# Redesigning a nanobody against ribosomal protein bS6, one candidate at a time

Target, small ribosomal subunit protein bS6 from Candidatus Gottesmanbacteria (possibly one domain of it): MRTYELMLIVRPEVSFTEKSAEEMIHTFVGAGEARVTSVTVWGKRPLAYPINKLTEGFYVVATLTSPALRSSDLEARAASDTNIVRFLLTLKA

Starting binder, a nanobody: QVQLAESGGGLVQAGGSLRLSCAASGRTFSTGFMGWFRQAPGKERDFVAGIRWSDGKTYYADSVKGRFTITRDNYKNTLYLQMDSLKPEDTAVYYCKGVFYDPDVPFYELVWGQGTLVTVSS

Folding the sequences together gives this model.
């Protein structure tokens, strides 16, 4: 089992509670072998560079455990999503 | 950053056809996926059709299967949607969406176009 960090950046007009952020993360990760172990809402933050003229995004960070997870495994979920503007998946030590 | 521009929308009679285009421009990222969504007045933005760029696999919503055909031009980074046998319920703003990544930087960028209106009259 490996530990991953998933950062989602969502359109800023979408407001989240901790509960709705957890629901979004679970939906995005899906019911596969990956398990969500924590979700932290960072809230609205500036983007490092604009996307679709947005200069801010709503940041949610999750910790996941999985035997193996690649950014490309999440690509299909990203394709069907309507709220996420950026995501980053990193392997933690 | 990547930008998407849709074109080809308009007014058409039921049973007619339209072809939508979506051109990707800007900084060269790898394309993971491109597709079409639509939003009818007062409704959520719904998936219509998409292509996974790595192998060209296509995906269709059940409501458009057999009537719509999605294709791509890899050299132009352009996505097409051929819409045949159009029905009034196909009336919506059609949005192009792209999922882009840099293979050297571990992030994905999800980009929307501005939309193009398709009106199907009875």

bS6 is a component of the small subunit of the bacterial ribosome. The structures and the outcomes below are all computed: a structure prediction model's judgment of the interface, not a laboratory assay, decides how each candidate fared.

The nanobody sits on a surface built from several parts of the target. One is a helix carrying Ser71, Glu75, Ala78 and Ala79. Beside it runs a strand, Val85 to Leu88, whose side chains are mostly greasy apart from the positively charged Arg86. Loops complete the site, one with Tyr49, Ile51 and Asn52, another with Asp81 and Thr82.

Most of the starting contacts come from the binder's third loop, CDR3. Its Leu110 packs on the target's Ala78, Ile84, Val85 and Phe87, Tyr108 lies against Ser71, Glu75 and Phe87, and Glu109 pairs with Arg86. Lys97, at the start of that loop, hydrogen-bonds to the helix end, and Phe33 in CDR1 packs on Ala79. Binder residues are numbered sequentially along the chain, not by an antibody scheme.

Each candidate is compared with the running best, which changes only when a candidate beats it.

## 1. Glu109 to Asp

This candidate made one replacement in CDR3, Glu109 to Asp. Predicted affinity rose by a large margin, so Asp109 was carried forward. Glu109 had formed a salt bridge with the target's Arg86, hydrogen-bonded to Tyr49 and packed on Tyr49 and Ile51. Asp109 did all of the same things, so the contacts alone don't explain the gain. Aspartate keeps the negative charge on a shorter side chain, which may simply suit the space better.

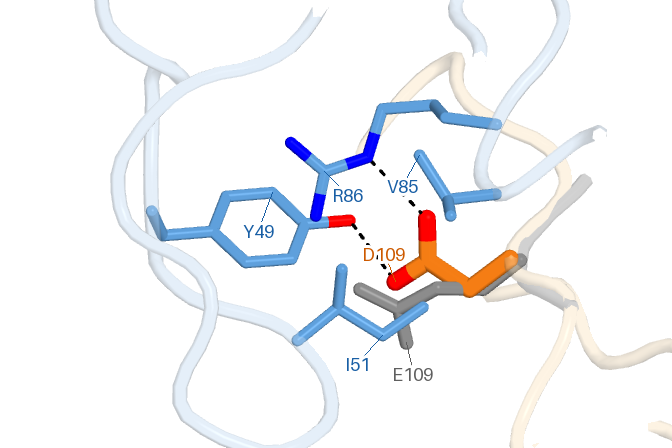
Glu109 to Asp in close-up, with the old side chain in gray, the new one in orange and the target's Tyr49, Ile51, Val85 and Arg86 in blue. Each close-up shows one of several predicted models, with close polar atoms joined by dashes; a bond that most other predictions lack is treated as absent in the text.

## 2. Gly32 to Asn, Phe33 to Tyr, Lys97 to Ile

Two replacements fell in CDR1, Gly32 to Asn and Phe33 to Tyr, and one at the start of CDR3, Lys97 to Ile. Together they were strongly disfavored by the calculation, and the running best stayed. Before the change, Gly32 only grazed the target's Glu75, Phe33 packed on Ala79, and the Lys97 side chain hydrogen-bonded to the backbone of Ala78, Ala79 and Asp81. Afterward the model could not place the new residues reliably. Isoleucine cannot make lysine's hydrogen bonds, which probably hurt, but the trial cannot divide the blame.

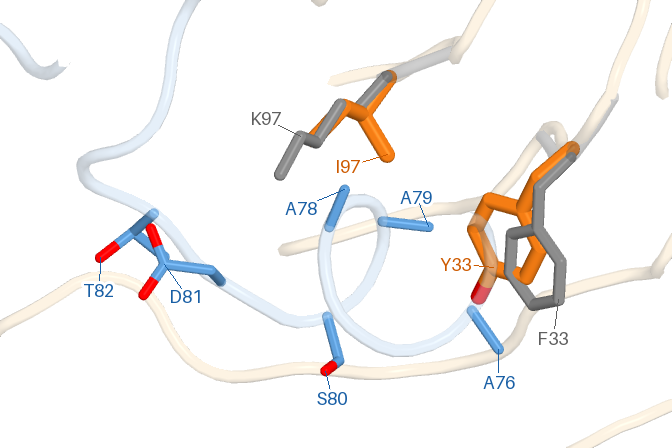
Lys97 to Ile and Phe33 to Tyr, laid onto the earlier design's pose, near the target's Ala76, Ala78, Ala79, Ser80, Asp81 and Thr82.

## 3. Phe33 to Val

Here Phe33 in CDR1 became Val, with nothing else altered. The candidate came out behind in the prediction, and Phe33 was kept. Both side chains packed on the target's Ala79, and the variant even gained a hydrogen bond from the backbone of Gly32 to Glu75. The likely cost is size: valine is smaller than phenylalanine and has no aromatic ring, so it can cover less of the helix surface.

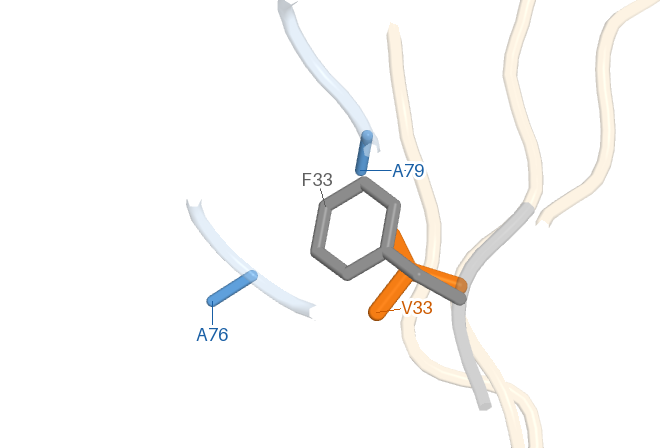
Phe33 to Val beside the target's Ala76 and Ala79.

## 4. Thr31 to Ile

The next replacement, Thr31 to Ile, was also in CDR1. Predicted affinity was essentially unchanged, and the running best stayed as it was. Neither threonine nor isoleucine had a lasting contact with the target. Elsewhere, the binder's Val111 lost its packing on Ile51, with no visible penalty. A greasier side chain is of little use where there is no target surface for it to cover.

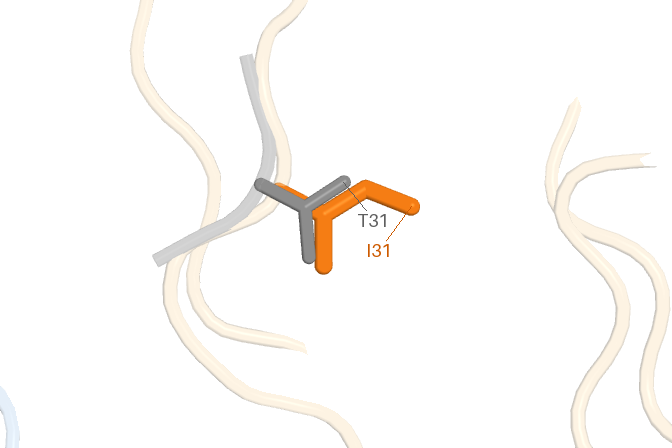
Thr31 to Ile, with no target residue close enough to be drawn.

## 5. Asp102 to Asn

This candidate changed Asp102, in CDR3, to Asn. The calculation scored it level with the running best, which was retained. Asp102 had no steady partner on the target, whereas Asn102 formed a hydrogen bond to Tyr49. A new polar contact might be expected to help, yet it brought no predicted benefit. Perhaps the bond merely replaced interactions with water, a common reason for such contacts to add little.

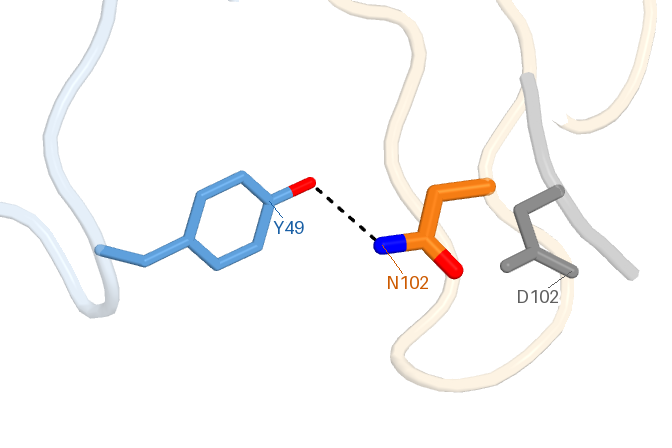
Asp102 to Asn near the target's Tyr49.

## 6. Leu110 to Gly

Leu110, near the end of CDR3, was replaced by Gly. This was predicted to diminish binding severely, so Leu110 remained. In the running best, its side chain packed on the target's Ala78, Ile84, Val85 and Arg86, while its backbone paired with that of Val85. With glycine the model found no dependable arrangement. Glycine has no side chain to fill this largely greasy pocket, and that loss is the probable cause.

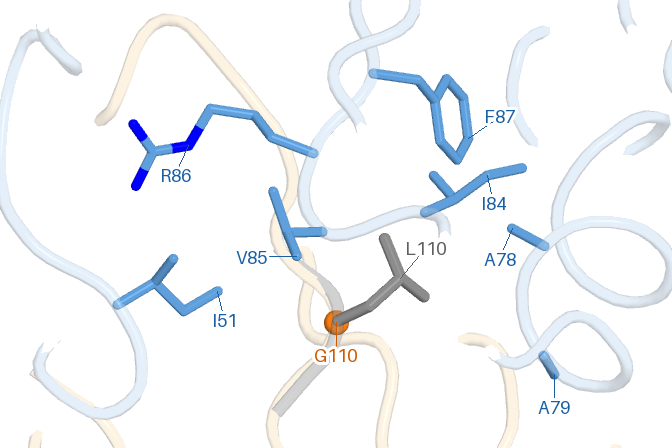
Leu110 to Gly, laid onto the earlier design's pose, among the target's Ile51, Ala78, Ala79, Ile84, Val85, Arg86 and Phe87.

## 7. Thr28 to Gly

The single replacement was Thr28 to Gly, in CDR1. Predicted affinity held steady, and the running best was not replaced. Thr28 had no settled contact with the target, and neither did Gly28. With no interaction to lose, a neutral result is what one would expect.

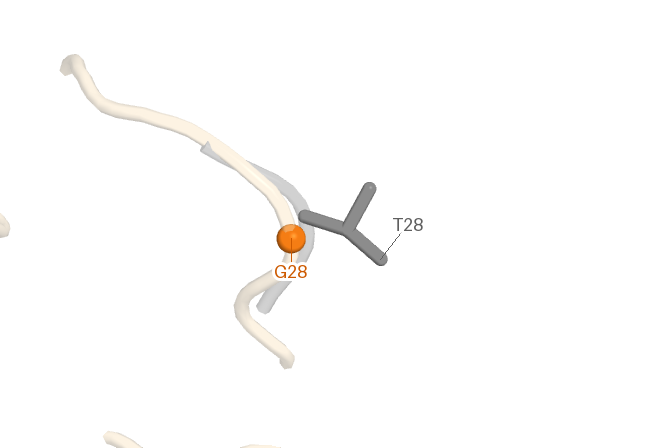
Thr28 to Gly, with no target residue close enough to be drawn.

## 8. Val99 to Ile, Pro106 to Tyr, Asp109 to Glu

All of these replacements were in CDR3: Val99 to Ile, Pro106 to Tyr and Asp109 to Glu. The candidate fell far behind in the prediction and was dropped. Ile99 packed on more of the helix than Val99 had, reaching Glu75 and Ala78 as well as Ala79. Tyr106 merely brushed Leu88 and Leu89, where Pro106 had packed on Leu88. Glu109 recovered every contact of Asp109, but the first trial had already shown that glutamate here is predicted to be much weaker. That reversal may account for much of the drop, and the other changes did not make up for it.

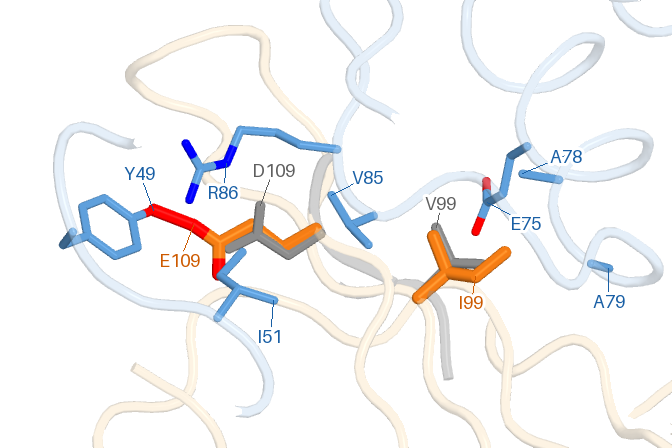
Asp109 to Glu and Val99 to Ile, with the target's Tyr49, Ile51, Glu75, Ala78, Ala79, Val85 and Arg86.

## 9. Gly32 to Trp, Phe33 to Trp, Leu110 to Asp

This candidate put tryptophan at neighboring CDR1 positions, Gly32 to Trp and Phe33 to Trp, and changed Leu110 in CDR3 to Asp. The calculation disfavored it heavily, leaving the running best in place. No trustworthy placement emerged for any of the new residues, so Phe33's packing on Ala79 and Leu110's contacts with Ala78, Ile84, Val85 and Arg86 could no longer be counted on. Aspartate's charge is a poor match for the greasy surface that Leu110 covered. The tryptophans may have contributed too; the trial doesn't separate them.

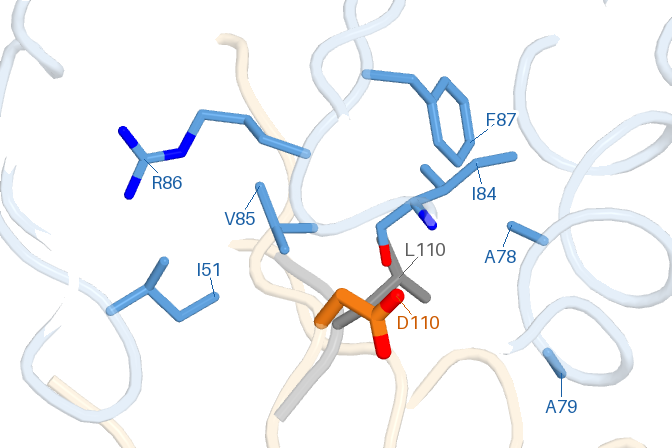
Leu110 to Asp, laid onto the earlier design's pose, among the target's Ile51, Ala78, Ala79, Ile84, Val85, Arg86 and Phe87.

## 10. Tyr108 to Met

Tyr108, in CDR3, was replaced by Met. Predicted affinity fell, clearly though not drastically, and Tyr108 was retained. Methionine packed on the same target residues, Ser71, Glu75 and Phe87, and kept the backbone pairing with Phe87. The contact list therefore shows no loss. What did disappear is the aromatic ring with its hydroxyl group, which probably suits this mix of greasy and polar neighbors better than a flexible, greasy chain.

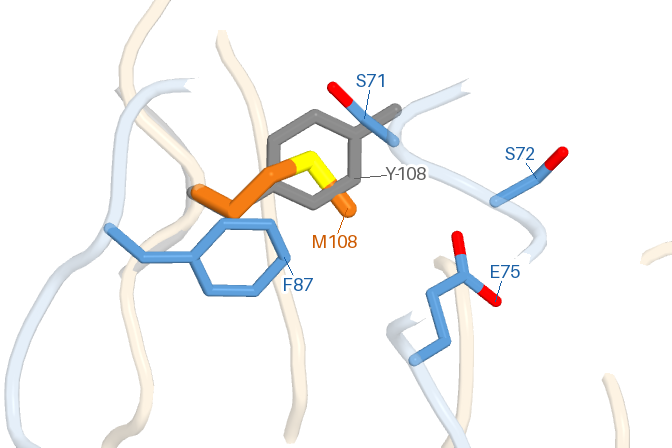
Tyr108 to Met beside the target's Ser71, Ser72, Glu75 and Phe87.

## 11. Asp109 to Asn, Leu110 to Val, Val111 to Asn

Consecutive CDR3 residues changed together: Asp109 to Asn, Leu110 to Val and Val111 to Asn. Their combined effect was a steep predicted loss, and none was adopted. Asn109 still hydrogen-bonded to Arg86 but gave up the salt bridge and the bond to Tyr49. Val110 kept its packing on Ile84 and Val85, lost Ala78 and Arg86, and gained a backbone hydrogen bond to Asn52. Asn111 packed on Ile51 as Val111 had. Losing the negative charge opposite Arg86 is a plausible contributor, though the shortened Leu110 could matter as well.

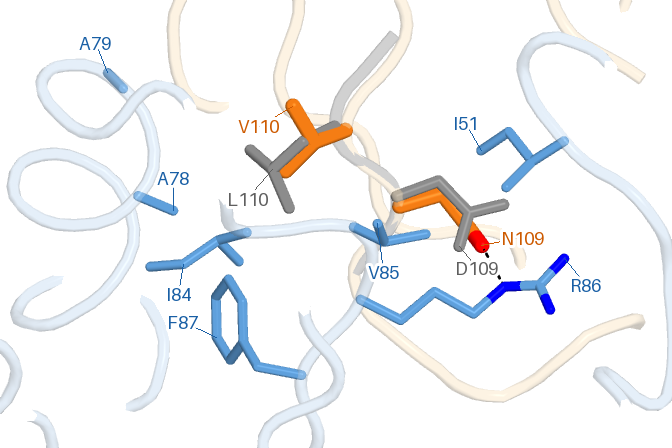
Leu110 to Val and Asp109 to Asn, with the target's Ile51, Ala78, Ala79, Ile84, Val85, Arg86 and Phe87.

## 12. Tyr108 to Glu

Position 108 now received a charged residue, Tyr108 to Glu. The candidate was predicted to bind far more weakly, and the tyrosine stayed. Tyr108 had packed on Ser71, Glu75 and Phe87 and paired with Phe87 through the backbone; the model gave no reliable position for its replacement. The target's own Glu75 is also negatively charged, so repulsion between like charges is a reasonable explanation.

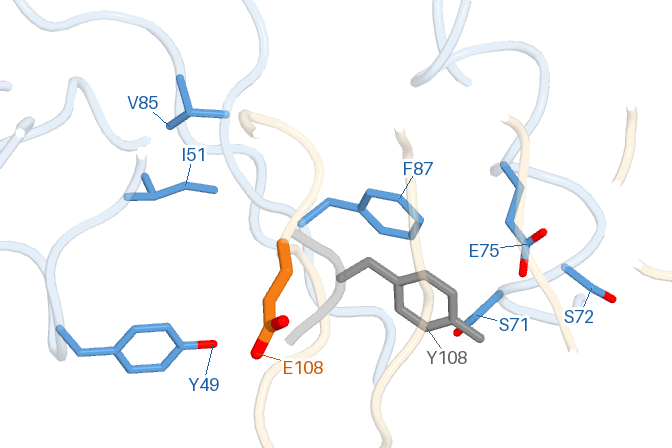
Tyr108 to Glu, laid onto the earlier design's pose, near the target's Tyr49, Ile51, Ser71, Ser72, Glu75, Val85 and Phe87.

## 13. Phe33 to Leu, Pro106 to Asn, Tyr108 to Leu

This candidate combined Phe33 to Leu in CDR1 with Pro106 to Asn and Tyr108 to Leu in CDR3. It came out far behind in the prediction, and the running best survived. Leu33 still packed on Ala79, and Leu108 kept its predecessor's contacts with Ser71, Glu75 and Phe87. Asn106 had only a faint touch on Leu88, where Pro106 had packed. The loss of aromatic rings at both 33 and 108 is a likely factor, but the share due to each change is unknown.

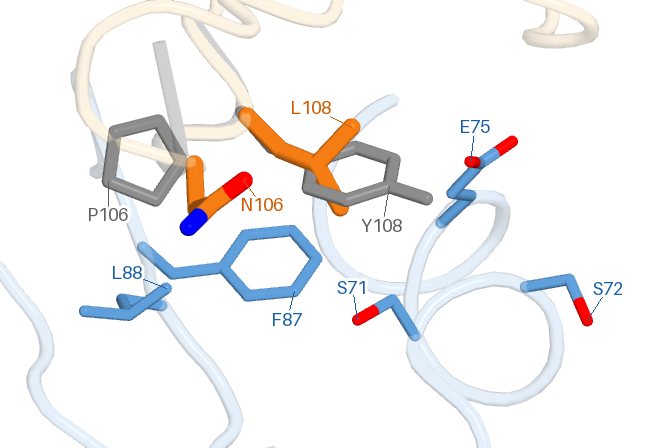
Tyr108 to Leu and Pro106 to Asn beside the target's Ser71, Ser72, Glu75, Phe87 and Leu88.

## 14. Asp109 to Thr

Asp109 alone was changed, this time to Thr. A large drop in predicted affinity followed, and Asp109 was kept. Thr109 packed on Ile51 and Arg86 and hydrogen-bonded to Arg86, but the salt bridge and the hydrogen bond to Tyr49 were gone. Threonine is uncharged, so it cannot balance the positive charge of Arg86 as aspartate does. That is the simplest reading of the result.

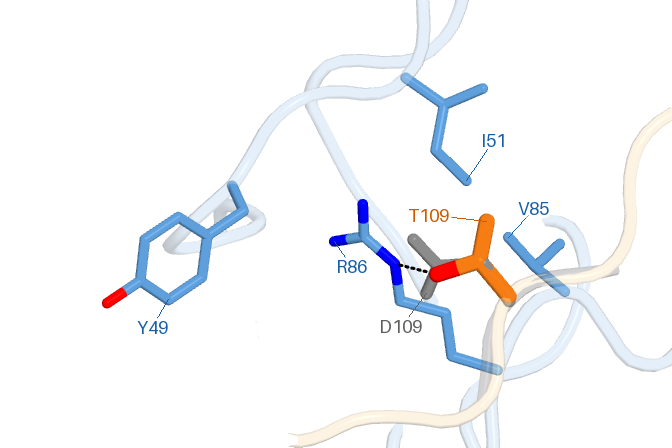
Asp109 to Thr near the target's Tyr49, Ile51, Val85 and Arg86.

## 15. Val105 to Leu, Leu110 to Asp, Val111 to Thr

The replacements here, all in CDR3, were Val105 to Leu, Leu110 to Asp and Val111 to Thr. The calculation strongly disfavored the set, so the running best was unchanged. Val105 had packed on Tyr49, Val111 on Ile51, and Leu110 on Ala78, Ile84, Val85 and Arg86. None of the substitutes could be positioned with confidence. A charged group in Leu110's greasy surroundings is the likeliest problem, though the other changes were not tested separately.

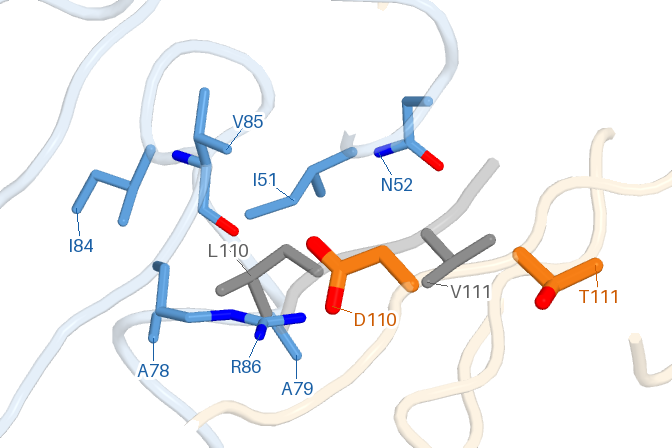
Leu110 to Asp and Val111 to Thr, with the target's Ile51, Asn52, Ala78, Ala79, Ile84, Val85 and Arg86.

## 16. Lys97 to Thr, Phe107 to Trp, Tyr108 to Lys

Another set of CDR3 changes followed: Lys97 to Thr, Phe107 to Trp and Tyr108 to Lys. Predicted affinity dropped sharply, and the earlier residues were retained. The running best had used Lys97 to hydrogen-bond to the backbone of Ala78, Ala79 and Asp81, Phe107 to pack on Tyr49, Arg86 and Leu88, and Tyr108 to cover Ser71, Glu75 and Phe87. No dependable contacts replaced these. Threonine is too short to stand in for lysine's long reach, one probable cause among several.

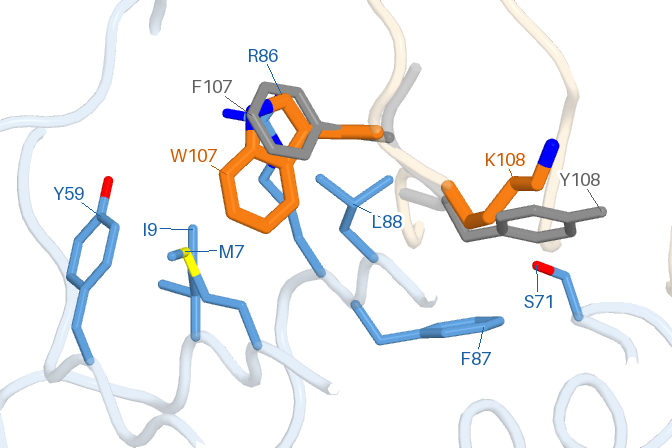
Phe107 to Trp and Tyr108 to Lys near the target's Met7, Ile9, Tyr59, Ser71, Arg86, Phe87 and Leu88.

## 17. Phe33 to Val, Pro106 to Val, Asp109 to Glu

This candidate joined Phe33 to Val in CDR1 with Pro106 to Val and Asp109 to Glu in CDR3. It was predicted to be much weaker than the running best, which stayed in place. The model no longer held these residues in a believable position against Ala79, Leu88 and the Tyr49–Arg86 region. Earlier trials had already tied both Val33 and Glu109 to lower predicted affinity, so a poor result is consistent with them. The effect of Val106 remains unresolved.

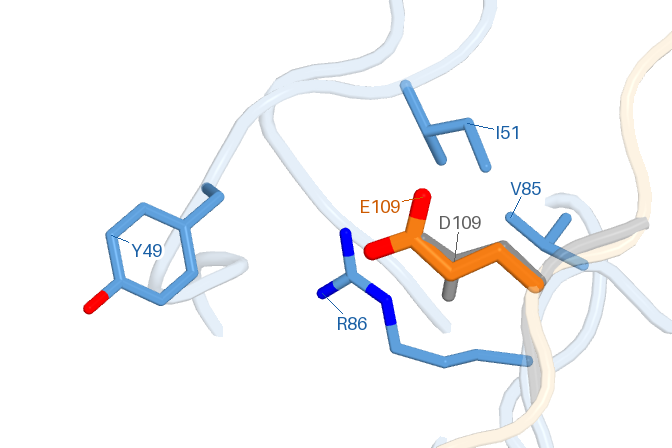
Asp109 to Glu near the target's Tyr49, Ile51, Val85 and Arg86.

## 18. Gly32 to Thr, Asp55 to Ser, Pro106 to Gly

The replacements were spread over all the binding loops: Gly32 to Thr in CDR1, Asp55 to Ser in CDR2 and Pro106 to Gly in CDR3. The candidate came out ahead in the prediction, and all of them were carried forward. Thr32 packed on Glu75, which Gly32 had only skimmed. Position 55 had no steady target contact before or after. Gly106 gave up Pro106's packing on Leu88 for slight touches on Phe87 and Leu88. Elsewhere, Asp102 gained a hydrogen bond to Tyr49 and Phe107 reached Ala48. Thr32's added side chain may have helped, but the gain belongs to the combination.

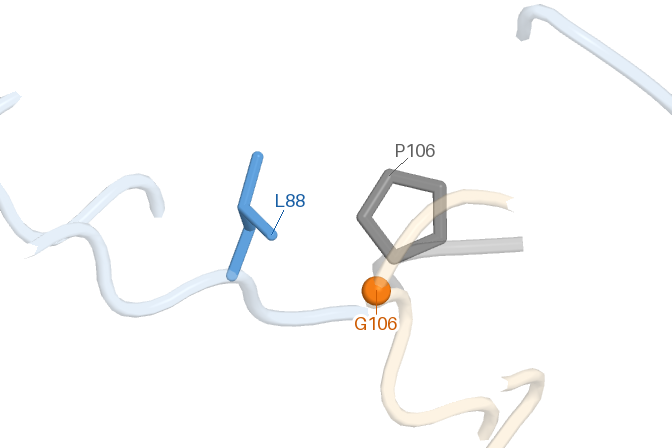
Pro106 to Gly beside the target's Leu88.

## 19. Phe107 to His

Phe107, in CDR3, was replaced by His on the updated running best. Predicted affinity declined plainly, so Phe107 stayed. Phe107 had packed on Ala48, Tyr49, Arg86 and Leu88, while His107 held only Arg86 and Leu88. Leu110 gained a backbone hydrogen bond to Asn52, without rescuing the candidate. Histidine is smaller and more polar than phenylalanine, a likely disadvantage on this surface.

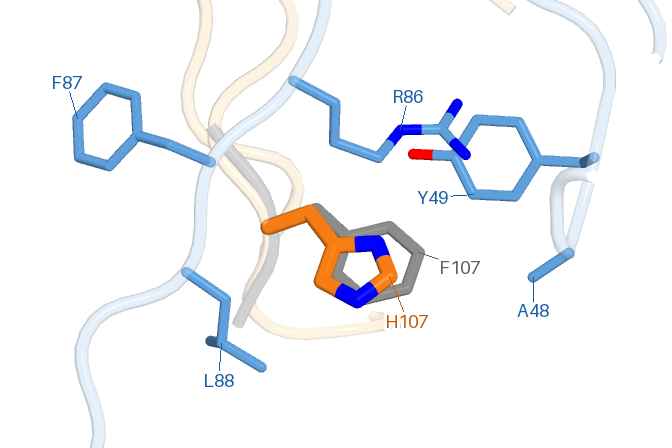
Phe107 to His near the target's Ala48, Tyr49, Arg86, Phe87 and Leu88.

## The best design

The overall best is the candidate carrying Asp109 together with Thr32, Ser55 and Gly106. It is predicted to bind far better than the starting nanobody.

Best binder: QVQLAESGGGLVQAGGSLRLSCAASGRTFSTTFMGWFRQAPGKERDFVAGIRWSSGKTYYADSVKGRFTITRDNYKNTLYLQMDSLKPEDTAVYYCKGVFYDPDVGFYDLVWGQGTLVTVSS

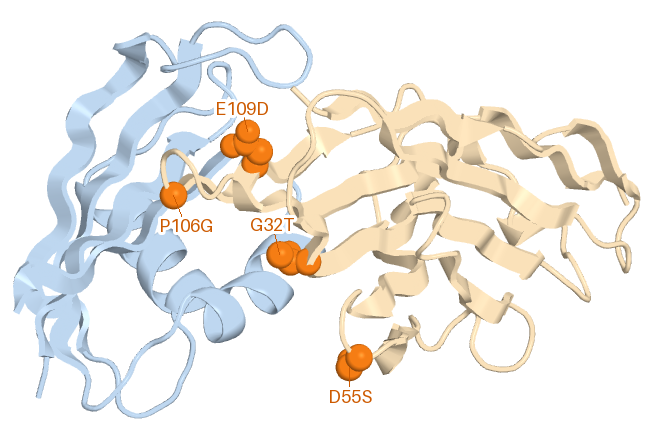
The whole final complex, with the target in pale blue, the binder in pale orange and the side chains that differ from the start as orange spheres.

## What this target wants from a binder

The predictions favor a CDR3 that matches the target's alternation of greasy and charged surface. Position 110 needs a greasy side chain against Ala78, Ile84 and Val85. Leucine is the best residue tried; glycine alone was costly, and aspartate and valine appeared only in losing combinations. Position 109 needs a negative charge facing Arg86, and aspartate is strongly preferred over glutamate even though their contacts look alike. Uncharged threonine did badly, as did a combination containing asparagine.

Tyrosine suits position 108, beside Glu75 and Phe87. Methionine was worse and glutamate much worse, while leucine and lysine failed in company. Phenylalanine is favored over histidine at 107; tryptophan there was never tested alone. Phenylalanine also beats valine at 33, against Ala79, and no combination that replaced it succeeded. Lys97 looks worth keeping for its hydrogen bonds to the helix end, though it was changed only alongside other residues.

Position 32 can take a threonine next to Glu75, and position 106 tolerates glycine, at least in the winning combination. Positions 28 and 31 offer little leverage, since they don't reach the target. The changes to avoid are those that empty the Leu110 pocket, put a negative charge beside Glu75 or remove the one facing Arg86. An extra hydrogen bond, such as Asn102's to Tyr49, is no guarantee of a predicted gain.